# An antibody interface on a Photobacterium DksA-type zinc finger protein

A helical surface that mixes acidic and basic side chains with methionine and leucine posed an awkward problem: a binder had to cover the nonpolar patches while accommodating the charges between them. The surface belonged to a DksA-type zinc finger protein from Photobacterium, and the binder was an antibody Fv. Nothing here was measured; all structures and outcomes were predicted.

Target sequence: MTTSDKLYDQLQQRLEQEHGMLSRELKHEMLLNTLVPSATAIENAELSELIVMAKSSFIPNLFDLAARMERVDAAVCSVKLGMYGLCVDCEEEIALEDLEQDPAQPRCSSCREHSRYHHDS

Starting design: VH: EVQLVQSGAEVKKPGASVKVSCKASGYSFKFQFMHWVRQAPGQGLEWIGYINPWSGRTTYRRKFQGRVTMTADTSTSTVYMELSSLRSEDTAVYYCARETNKTDYIILDYWGQGTLVTVSS VL: DVQVTQSPSSLSASVGDRVTITCRSSQSALYSNGKNRLSWYLHKPGKAPQLLIYEASTRASGVPDRFSGSGSGTDFTLTISSLQPEDFATYYCQQDEDFIVTFGQGTKVEIK

Predicted structure:
Amino acid sequence: MTTSDKLYDQLQQRLEQEHGMLSRELKHEMLLNTLVPSATAIENAELSELIVMAKSSFIPNLFDLAARMERVDAAVCSVKLGMYGLCVDCEEEIALEDLEQDPAQPRCSSCREHSRYHHDS
Amino acid sequence: EVQLVQSGAEVKKPGASVKVSCKASGYSFKFQFMHWVRQAPGQGLEWIGYINPWSGRTTYRRKFQGRVTMTADTSTSTVYMELSSLRSEDTAVYYCARETNKTDYIILDYWGQGTLVTVSS
Amino acid sequence: DVQVTQSPSSLSASVGDRVTITCRSSQSALYSNGKNRLSWYLHKPGKAPQLLIYEASTRASGVPDRFSGSGSGTDFTLTISSLQPEDFATYYCQQDEDFIVTFGQGTKVEIK
Repeated sequence: MTTSDKLYDQLQQRLEQEHGMLSRELKHEMLLNTLVPSATAIENAELSELIVMAKSSFIPNLFDLAARMERVDAAVCSVKLGMYGLCVDCEEEIALEDLEQDPAQPRCSSCREHSRYHHDS
Repeated sequence: EVQLVQSGAEVKKPGASVKVSCKASGYSFKFQFMHWVRQAPGQGLEWIGYINPWSGRTTYRRKFQGRVTMTADTSTSTVYMELSSLRSEDTAVYYCARETNKTDYIILDYWGQGTLVTVSS
Repeated sequence: DVQVTQSPSSLSASVGDRVTITCRSSQSALYSNGKNRLSWYLHKPGKAPQLLIYEASTRASGVPDRFSGSGSGTDFTLTISSLQPEDFATYYCQQDEDFIVTFGQGTKVEIK
């Protein structure tokens, strides 16, 4: 394994570990805030449904948690598709130091600056 | 390899506090929940609570609420459990235990060596 | 909170014996995905507890195949098919509900 391959493997492992932690925390917070009627409703829901429900709430910590979960889930999906580390807008490689800072970073620095000059999404 | 190394034995007077440490290595510390479990002499395992090292969020069993405080230091990969207003019934071996992040259920896959806390007048 | 009761609380056995330990819960451990939220641990004095079985029947890494778990819902069994000298210990079942962990009271397996 090259040094670069080892770093990418470590980033993917960190990403998957964060995904599992966030999923557990999101479900716990949604139950505590009574956004769902029961634990059974949480068990039966898809992760994407839970994310939408939490982001649509007026509870700021749930919005932040769900927003992070969505970003990490998308990055996990990019790993499965063989596209991890590529900018979602331009498909150029995201700088390794940016991925070390945040393994779920979806955009290269150039596209992040372009997004800053447009209305937020 | 995952290792959980706890601080040494403590002897305390009733009414004092004790702070036990658990240093983790071999995995991404902030993405896996850490639990504390104790065993008093002649008794079974008793769950105390857990901390999410990423958020600092804690959940405690009701009987310990108000007497236990768990904290995490990600820079040293160390979890702390402080138990206050000690009584002779708090004499026990205290274990830290890591929760797997492979499932949504609580499974304690690696345990520390234990810390004996003795409370005597 | 879930109540988890083990039976028996202690037993005496010889090397080579088949040992069964039961665990009964006041609340179903069956999750919507068909898996049971029930684990078994082995604990020897002076040692850390060790995970043996999770999801009712799945052996943890490195656990010998003489250990098996069975059951679903509220009633679970740990079986040791042929007891070895290192198996004399206290065994605990564990369940969680609403992020609260409950252990059974333990079953001490002693040498006869």

The prefixes H: and L: mark the antibody's heavy and light chains, and unprefixed residues belong to the target. Numbering is sequential along each chain and follows no antibody scheme.

## The helical face from R14 to L31

The first variant combined L:S32N and L:F99I. L:S32 had hydrogen-bonded to E43, while L:F99 lay against R24, K27 and H28. Of the two, the starting design and this variant, the better predicted binder was the starting design, by far. No reliable binding pose emerged. Isoleucine may have covered the helix less well than a flat ring, although the mutations could not be judged separately.

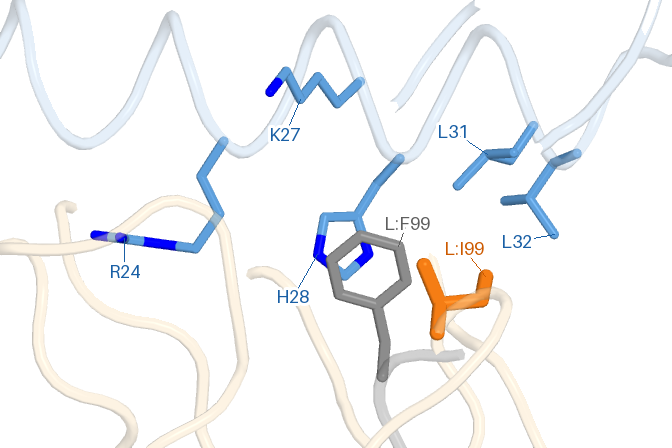
L:F99I is shown with the old side chain gray, the new one orange, and target residues R24, K27, H28 and L31 blue. In every panel, a dashed line is a polar contact in that particular model; the discussion ignores those that don't recur across predictions.

H:Y50W and H:E99S replaced a tyrosine that hydrogen-bonded to H28 and a glutamate that formed a salt bridge with R24. The pair was evaluated for its predicted effect on binding, and the call was strongly unfavorable. The complex could not be modelled with confidence. Serine could not balance the charge of R24, and tryptophan may have fitted poorly beside H28.

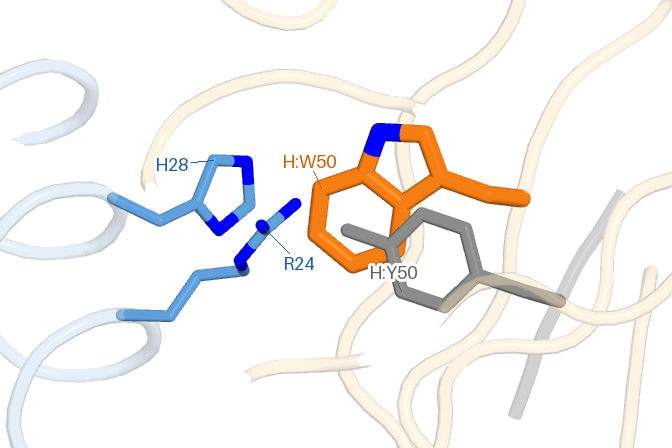
H:Y50W is shown beside target residues R24 and H28.

H:N52F came with L:D98M. H:N52 had touched M21 and hydrogen-bonded to E25, and L:D98 had rested against L31. The variant was predicted to lose a great deal of affinity, and its placement was uncertain. One plausible cost was a bulky nonpolar ring where the E25 carboxylate had had a hydrogen-bond donor.

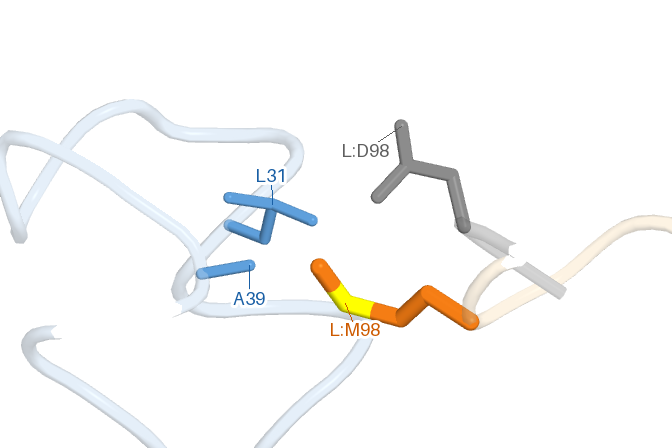
L:D98M is shown near target residues L31 and A39, with the variant laid onto the earlier design's pose.

H:F33A removed a ring that contacted M21 and R24, while H:S55F replaced a hydroxyl bonded to E25. Between this variant and the starting design, the prediction heavily favored the start. With no dependable pose to inspect, a cavity over M21 and crowding near E25 both remained possible causes.

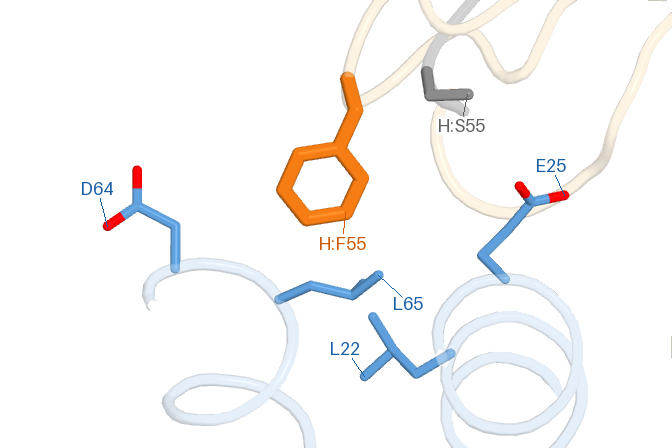
H:S55F is shown among target residues L22, E25, D64 and L65.

H:F31N and H:E99Y changed the ring lying across R14, Q17, E18 and M21, and the acid paired with R24. The computed effect on binding was strongly unfavorable, and no clear binding mode was found. The variant had probably given up both nonpolar coverage and charge pairing. The starting design remained the best design so far.

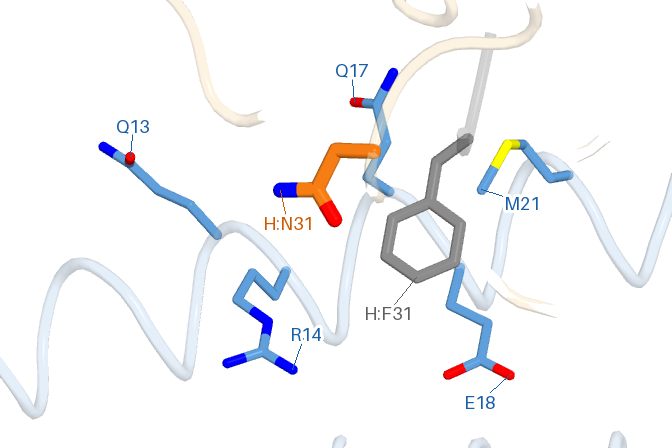
H:F31N is shown with target residues R14, Q17, E18 and M21.

## Around Q17, E25 and H28

H:S28N and H:R57S altered a serine hydrogen-bonded to Q17 and an arginine that formed salt bridges with E25 and E29. The variant was predicted to gain substantial affinity, and both mutations were carried forward in the new best design so far. H:N28 only grazed R14 and Q17, while H:S57 hydrogen-bonded to E25. Elsewhere, H:Y50 settled against H28 and H:N101 bonded to the Q17 backbone, though H:E99 lost its close packing with R24. A smaller residue at H:57 may have let the heavy chain seat better, outweighing the lost salt bridges, but neither mutation was tested alone.

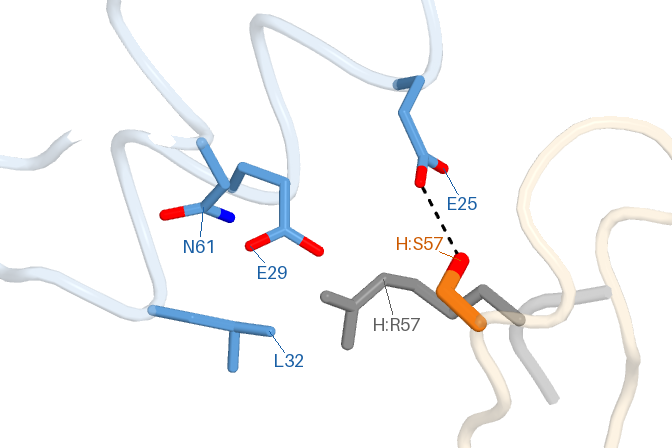
H:R57S is shown with target residues E25, E29, L32 and N61.

On that background, H:N52S was paired with L:F99I. H:N52 had hydrogen-bonded to E25, and L:F99 had covered R24, K27, H28 and L31. Of the two designs, the better predicted binder was the best design so far. H:S52 kept the E25 bond, but L:I99 reached only K27 and L31. H:Y50 also lost its bond to R24, and H:S57 switched from E25 to H28. Thinner coverage of R24 and H28 was a likely contributor.

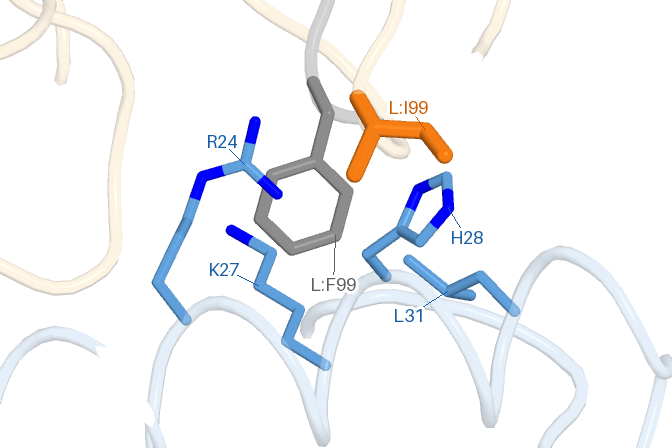
L:F99I is shown against target residues R24, K27, H28 and L31.

H:F31H and L:F99Y put more polar rings in place of two phenylalanines, the first touching Q17, E18 and M21, the second R24, K27, H28 and L31. The call on predicted binding was strongly unfavorable, and no trustworthy pose was obtained. Aromatic character alone was apparently insufficient: histidine may have suited M21 poorly, or the tyrosine hydroxyl may have lacked room.

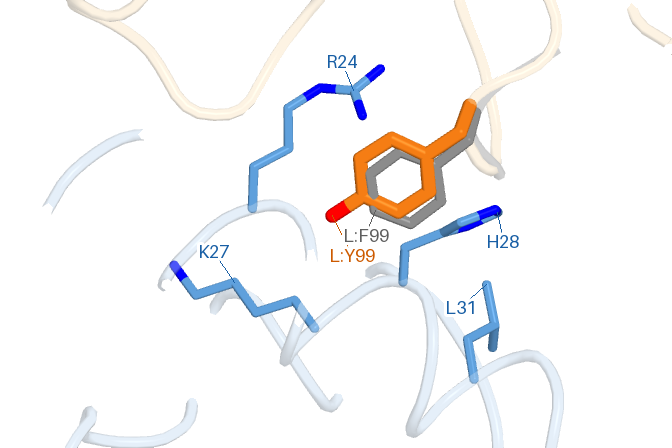
L:F99Y is shown against target residues R24, K27, H28 and L31.

## The E43 flank and the helical face

H:N28S restored the starting serine where asparagine had brushed R14 and Q17, and L:Y31K replaced a ring resting on E43. This variant was expected to lose affinity relative to the best design so far. H:S28 regained the Q17 hydrogen bond, L:K31 kept contact with E43 and added a salt bridge, and H:E99 again packed against R24. These contacts did not explain the loss, although exposed salt bridges often return little once the cost of shedding water is paid.

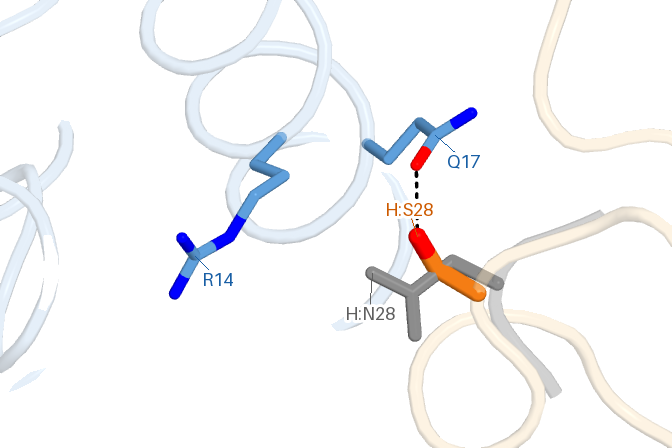
H:N28S is shown beside target residues R14 and Q17.

H:Y50N and H:S57H replaced a tyrosine that both contacted and hydrogen-bonded to R24 and H28, and a serine bonded to E25. Of the two designs, the best design so far was much the stronger predicted binder. H:N50 scarcely reached R24, while H:H57 leaned on H28 and bonded to E29. The histidine's new contacts probably could not replace the tyrosine's reach and the E25 bond.

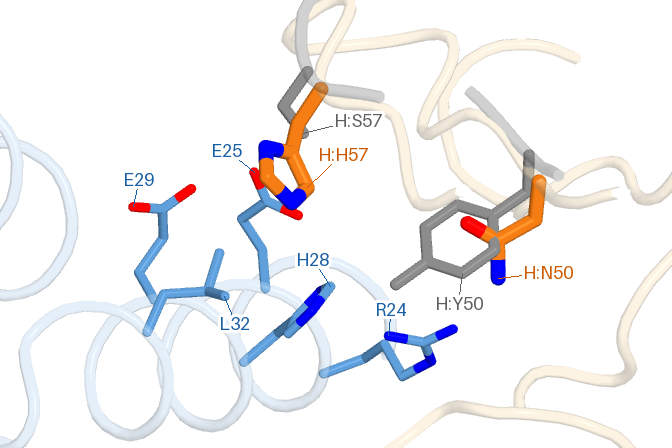
H:S57H and H:Y50N are shown with target residues R24, E25, H28 and E29.

H:S55Q and L:S32R lengthened two serines, the first hydrogen-bonded to E25 and the second bonded through its backbone to E43. Their computed effect on binding was strongly unfavorable. L:R32 bonded to the backbone of E43 and A45 and formed a salt bridge with E46, but H:Q55 touched E25 without a hydrogen bond. H:Y50 lost its bond to R24, H:W54 its contact with L65, and H:T59 its packing against H28. Disruption on the heavy-chain side may have outweighed the added light-chain contacts.

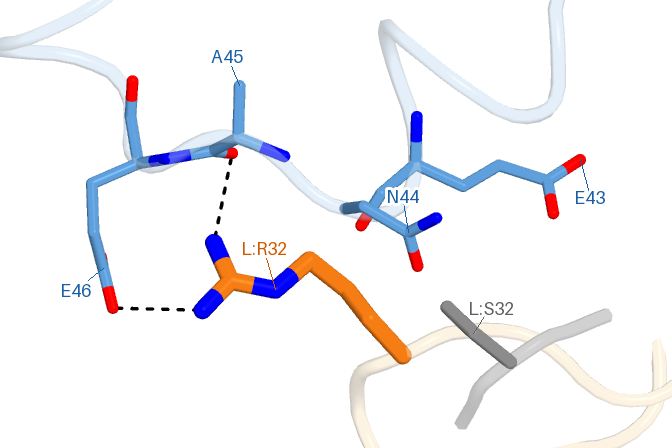
L:S32R is shown with target residues E43, N44, A45 and E46.

## The M21 patch and the surrounding rim

H:Q32F changed a residue with no steady target contact, and L:D98E lengthened the acid lying against L31. The variant was predicted to gain affinity and became the best design so far, with both mutations carried forward. H:F32 now lay against Q17, while L:E98 still touched L31. The added ring contact was a plausible source of the gain, though the longer acid could have contributed.

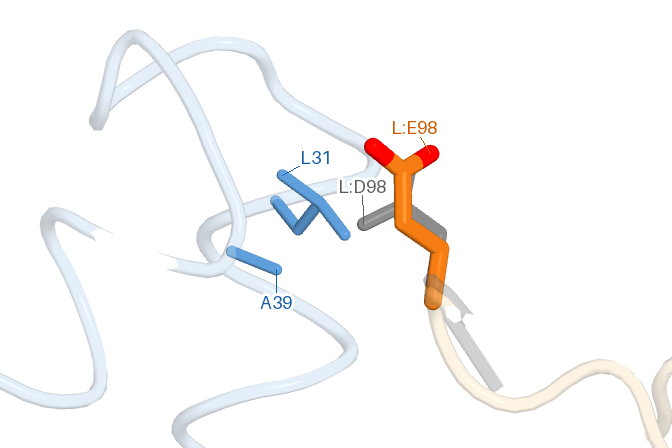
L:D98E is shown near target residues L31 and A39.

H:F31R and H:Y50H replaced the ring over Q17, E18 and M21 and the tyrosine engaging R24 and H28. Compared with this variant, the best design so far was by a wide margin the better predicted binder. The variant could not be placed reliably. Arginine may have been a poor cover for M21, and histidine too short to reproduce the tyrosine's hydrogen bonds.

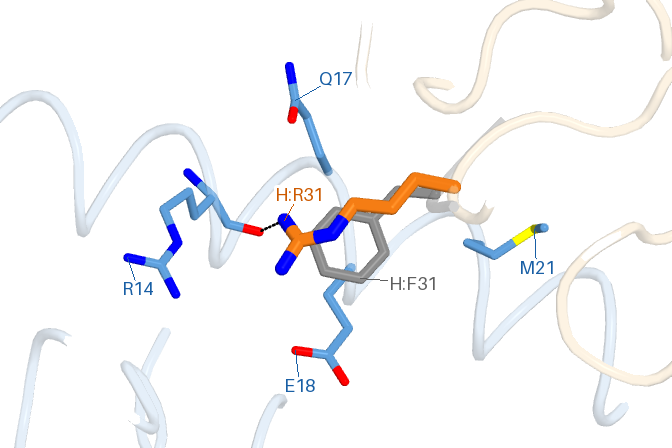
H:F31R is shown with target residues R14, Q17, E18 and M21.

H:E99D shortened the acid paired with R24, and L:S32K replaced a serine that by then only skimmed E43 and N44. The call on predicted binding was neutral, and neither mutation was kept. H:D99 retained the salt bridge, while L:K32 bonded to the backbone of E43 and A45 but came near the like charge of K27. Among other shifts, H:F33 and H:N101 gained contact with M21, and H:Y50 lost its hydrogen bonds to R24 and H28. Gains and losses seemed to cancel.

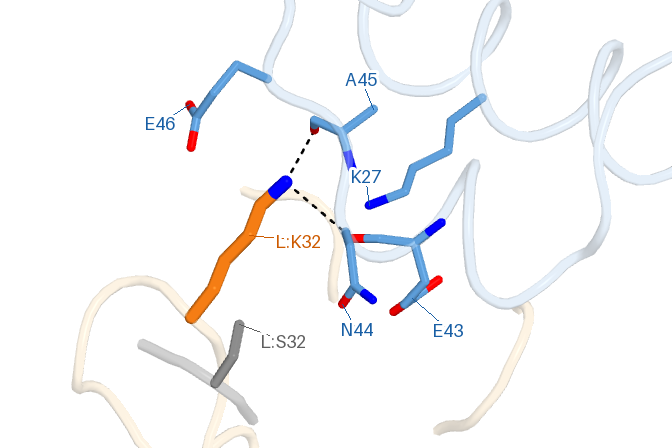
L:S32K is shown with target residues K27, E43, N44 and A45.

H:W54I and H:T59H changed a tryptophan spanning M21, L22 and L65 and a threonine that touched and hydrogen-bonded to H28. The variant was expected to lose considerable affinity. H:I54 made no lasting target contact, and H:H59 hardly met H28. Despite some new packing elsewhere, H:N52 lost its packing against M21 and E25, and H:S55 its bond to E25. Isoleucine was probably too small to span the nonpolar patch, which may have loosened the surrounding loop.

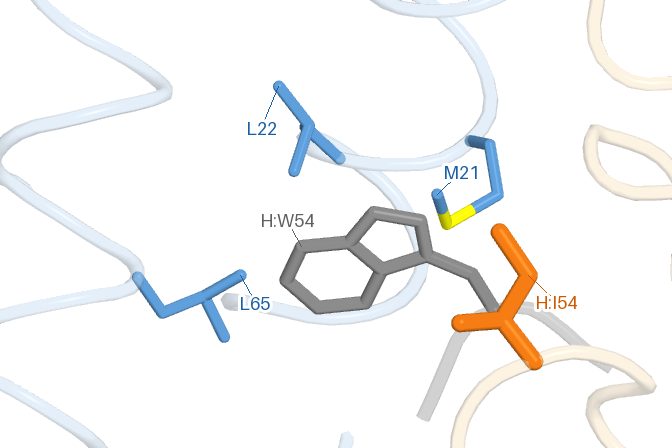
H:W54I is shown with target residues M21, L22 and L65.

H:F31Y added a hydroxyl to the ring over Q17, E18 and M21, and H:D104E extended the acid paired with K27. Of the two, the best design so far and this variant, neither was the better predicted binder, so the mutations were not kept. H:Y31 preserved the ring contacts and added a hydrogen bond to E18, while H:E104 held the salt bridge. The essential chemistry appeared intact, and the new bond may simply have replaced one to water.

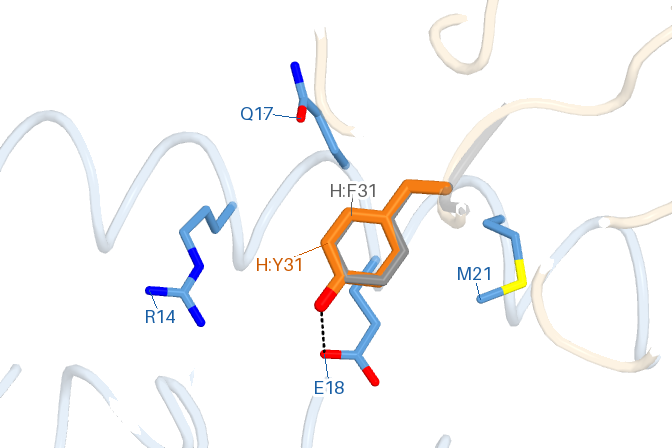
H:F31Y is shown with target residues R14, Q17, E18 and M21.

## The whole interface

The best design overall carried H:S28N, H:Q32F, H:R57S and L:D98E. Its interface was modelled with confidence, and it was predicted to bind far better than the start.

Final design: VH: EVQLVQSGAEVKKPGASVKVSCKASGYNFKFFFMHWVRQAPGQGLEWIGYINPWSGSTTYRRKFQGRVTMTADTSTSTVYMELSSLRSEDTAVYYCARETNKTDYIILDYWGQGTLVTVSS VL: DVQVTQSPSSLSASVGDRVTITCRSSQSALYSNGKNRLSWYLHKPGKAPQLLIYEASTRASGVPDRFSGSGSGTDFTLTISSLQPEDFATYYCQQDEEFIVTFGQGTKVEIK

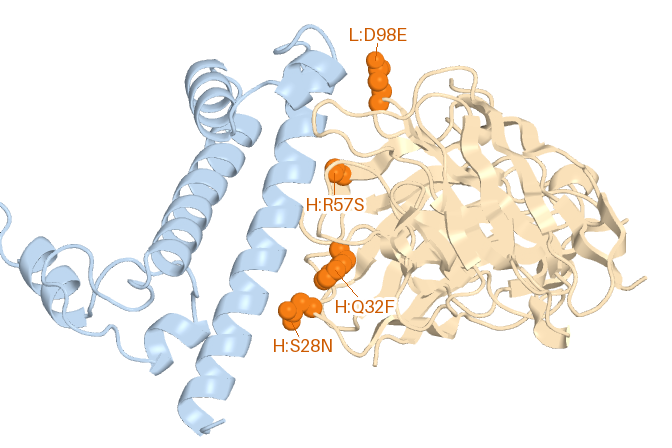
The final complex is shown with the target pale blue, the binder pale orange, and the side chains that differ from the start as orange spheres.

Because mutations came in pairs, preferences at single positions remained inferences. The predictions favored broad rings along the helical face: phenylalanine or tyrosine at H:31 over Q17, E18 and M21, tryptophan at H:54 over M21, L22 and L65, tyrosine at H:50 against R24 and H28, and phenylalanines at H:32, H:33 and L:99. They also favored compact hydrogen-bonding residues at H:52, H:55 and H:57 around E25. Acids at H:99 and H:104 met R24 and K27, with either aspartate or glutamate tolerated. At the rim, the preferred design had asparagine at H:28, tyrosine at L:31 and glutamate at L:98.

The predictions argued against shrinking the main rings, crowding E25 with large side chains, or removing the acid opposite R24. Extra salt bridges to the target's glutamates were no assurance of better predicted binding.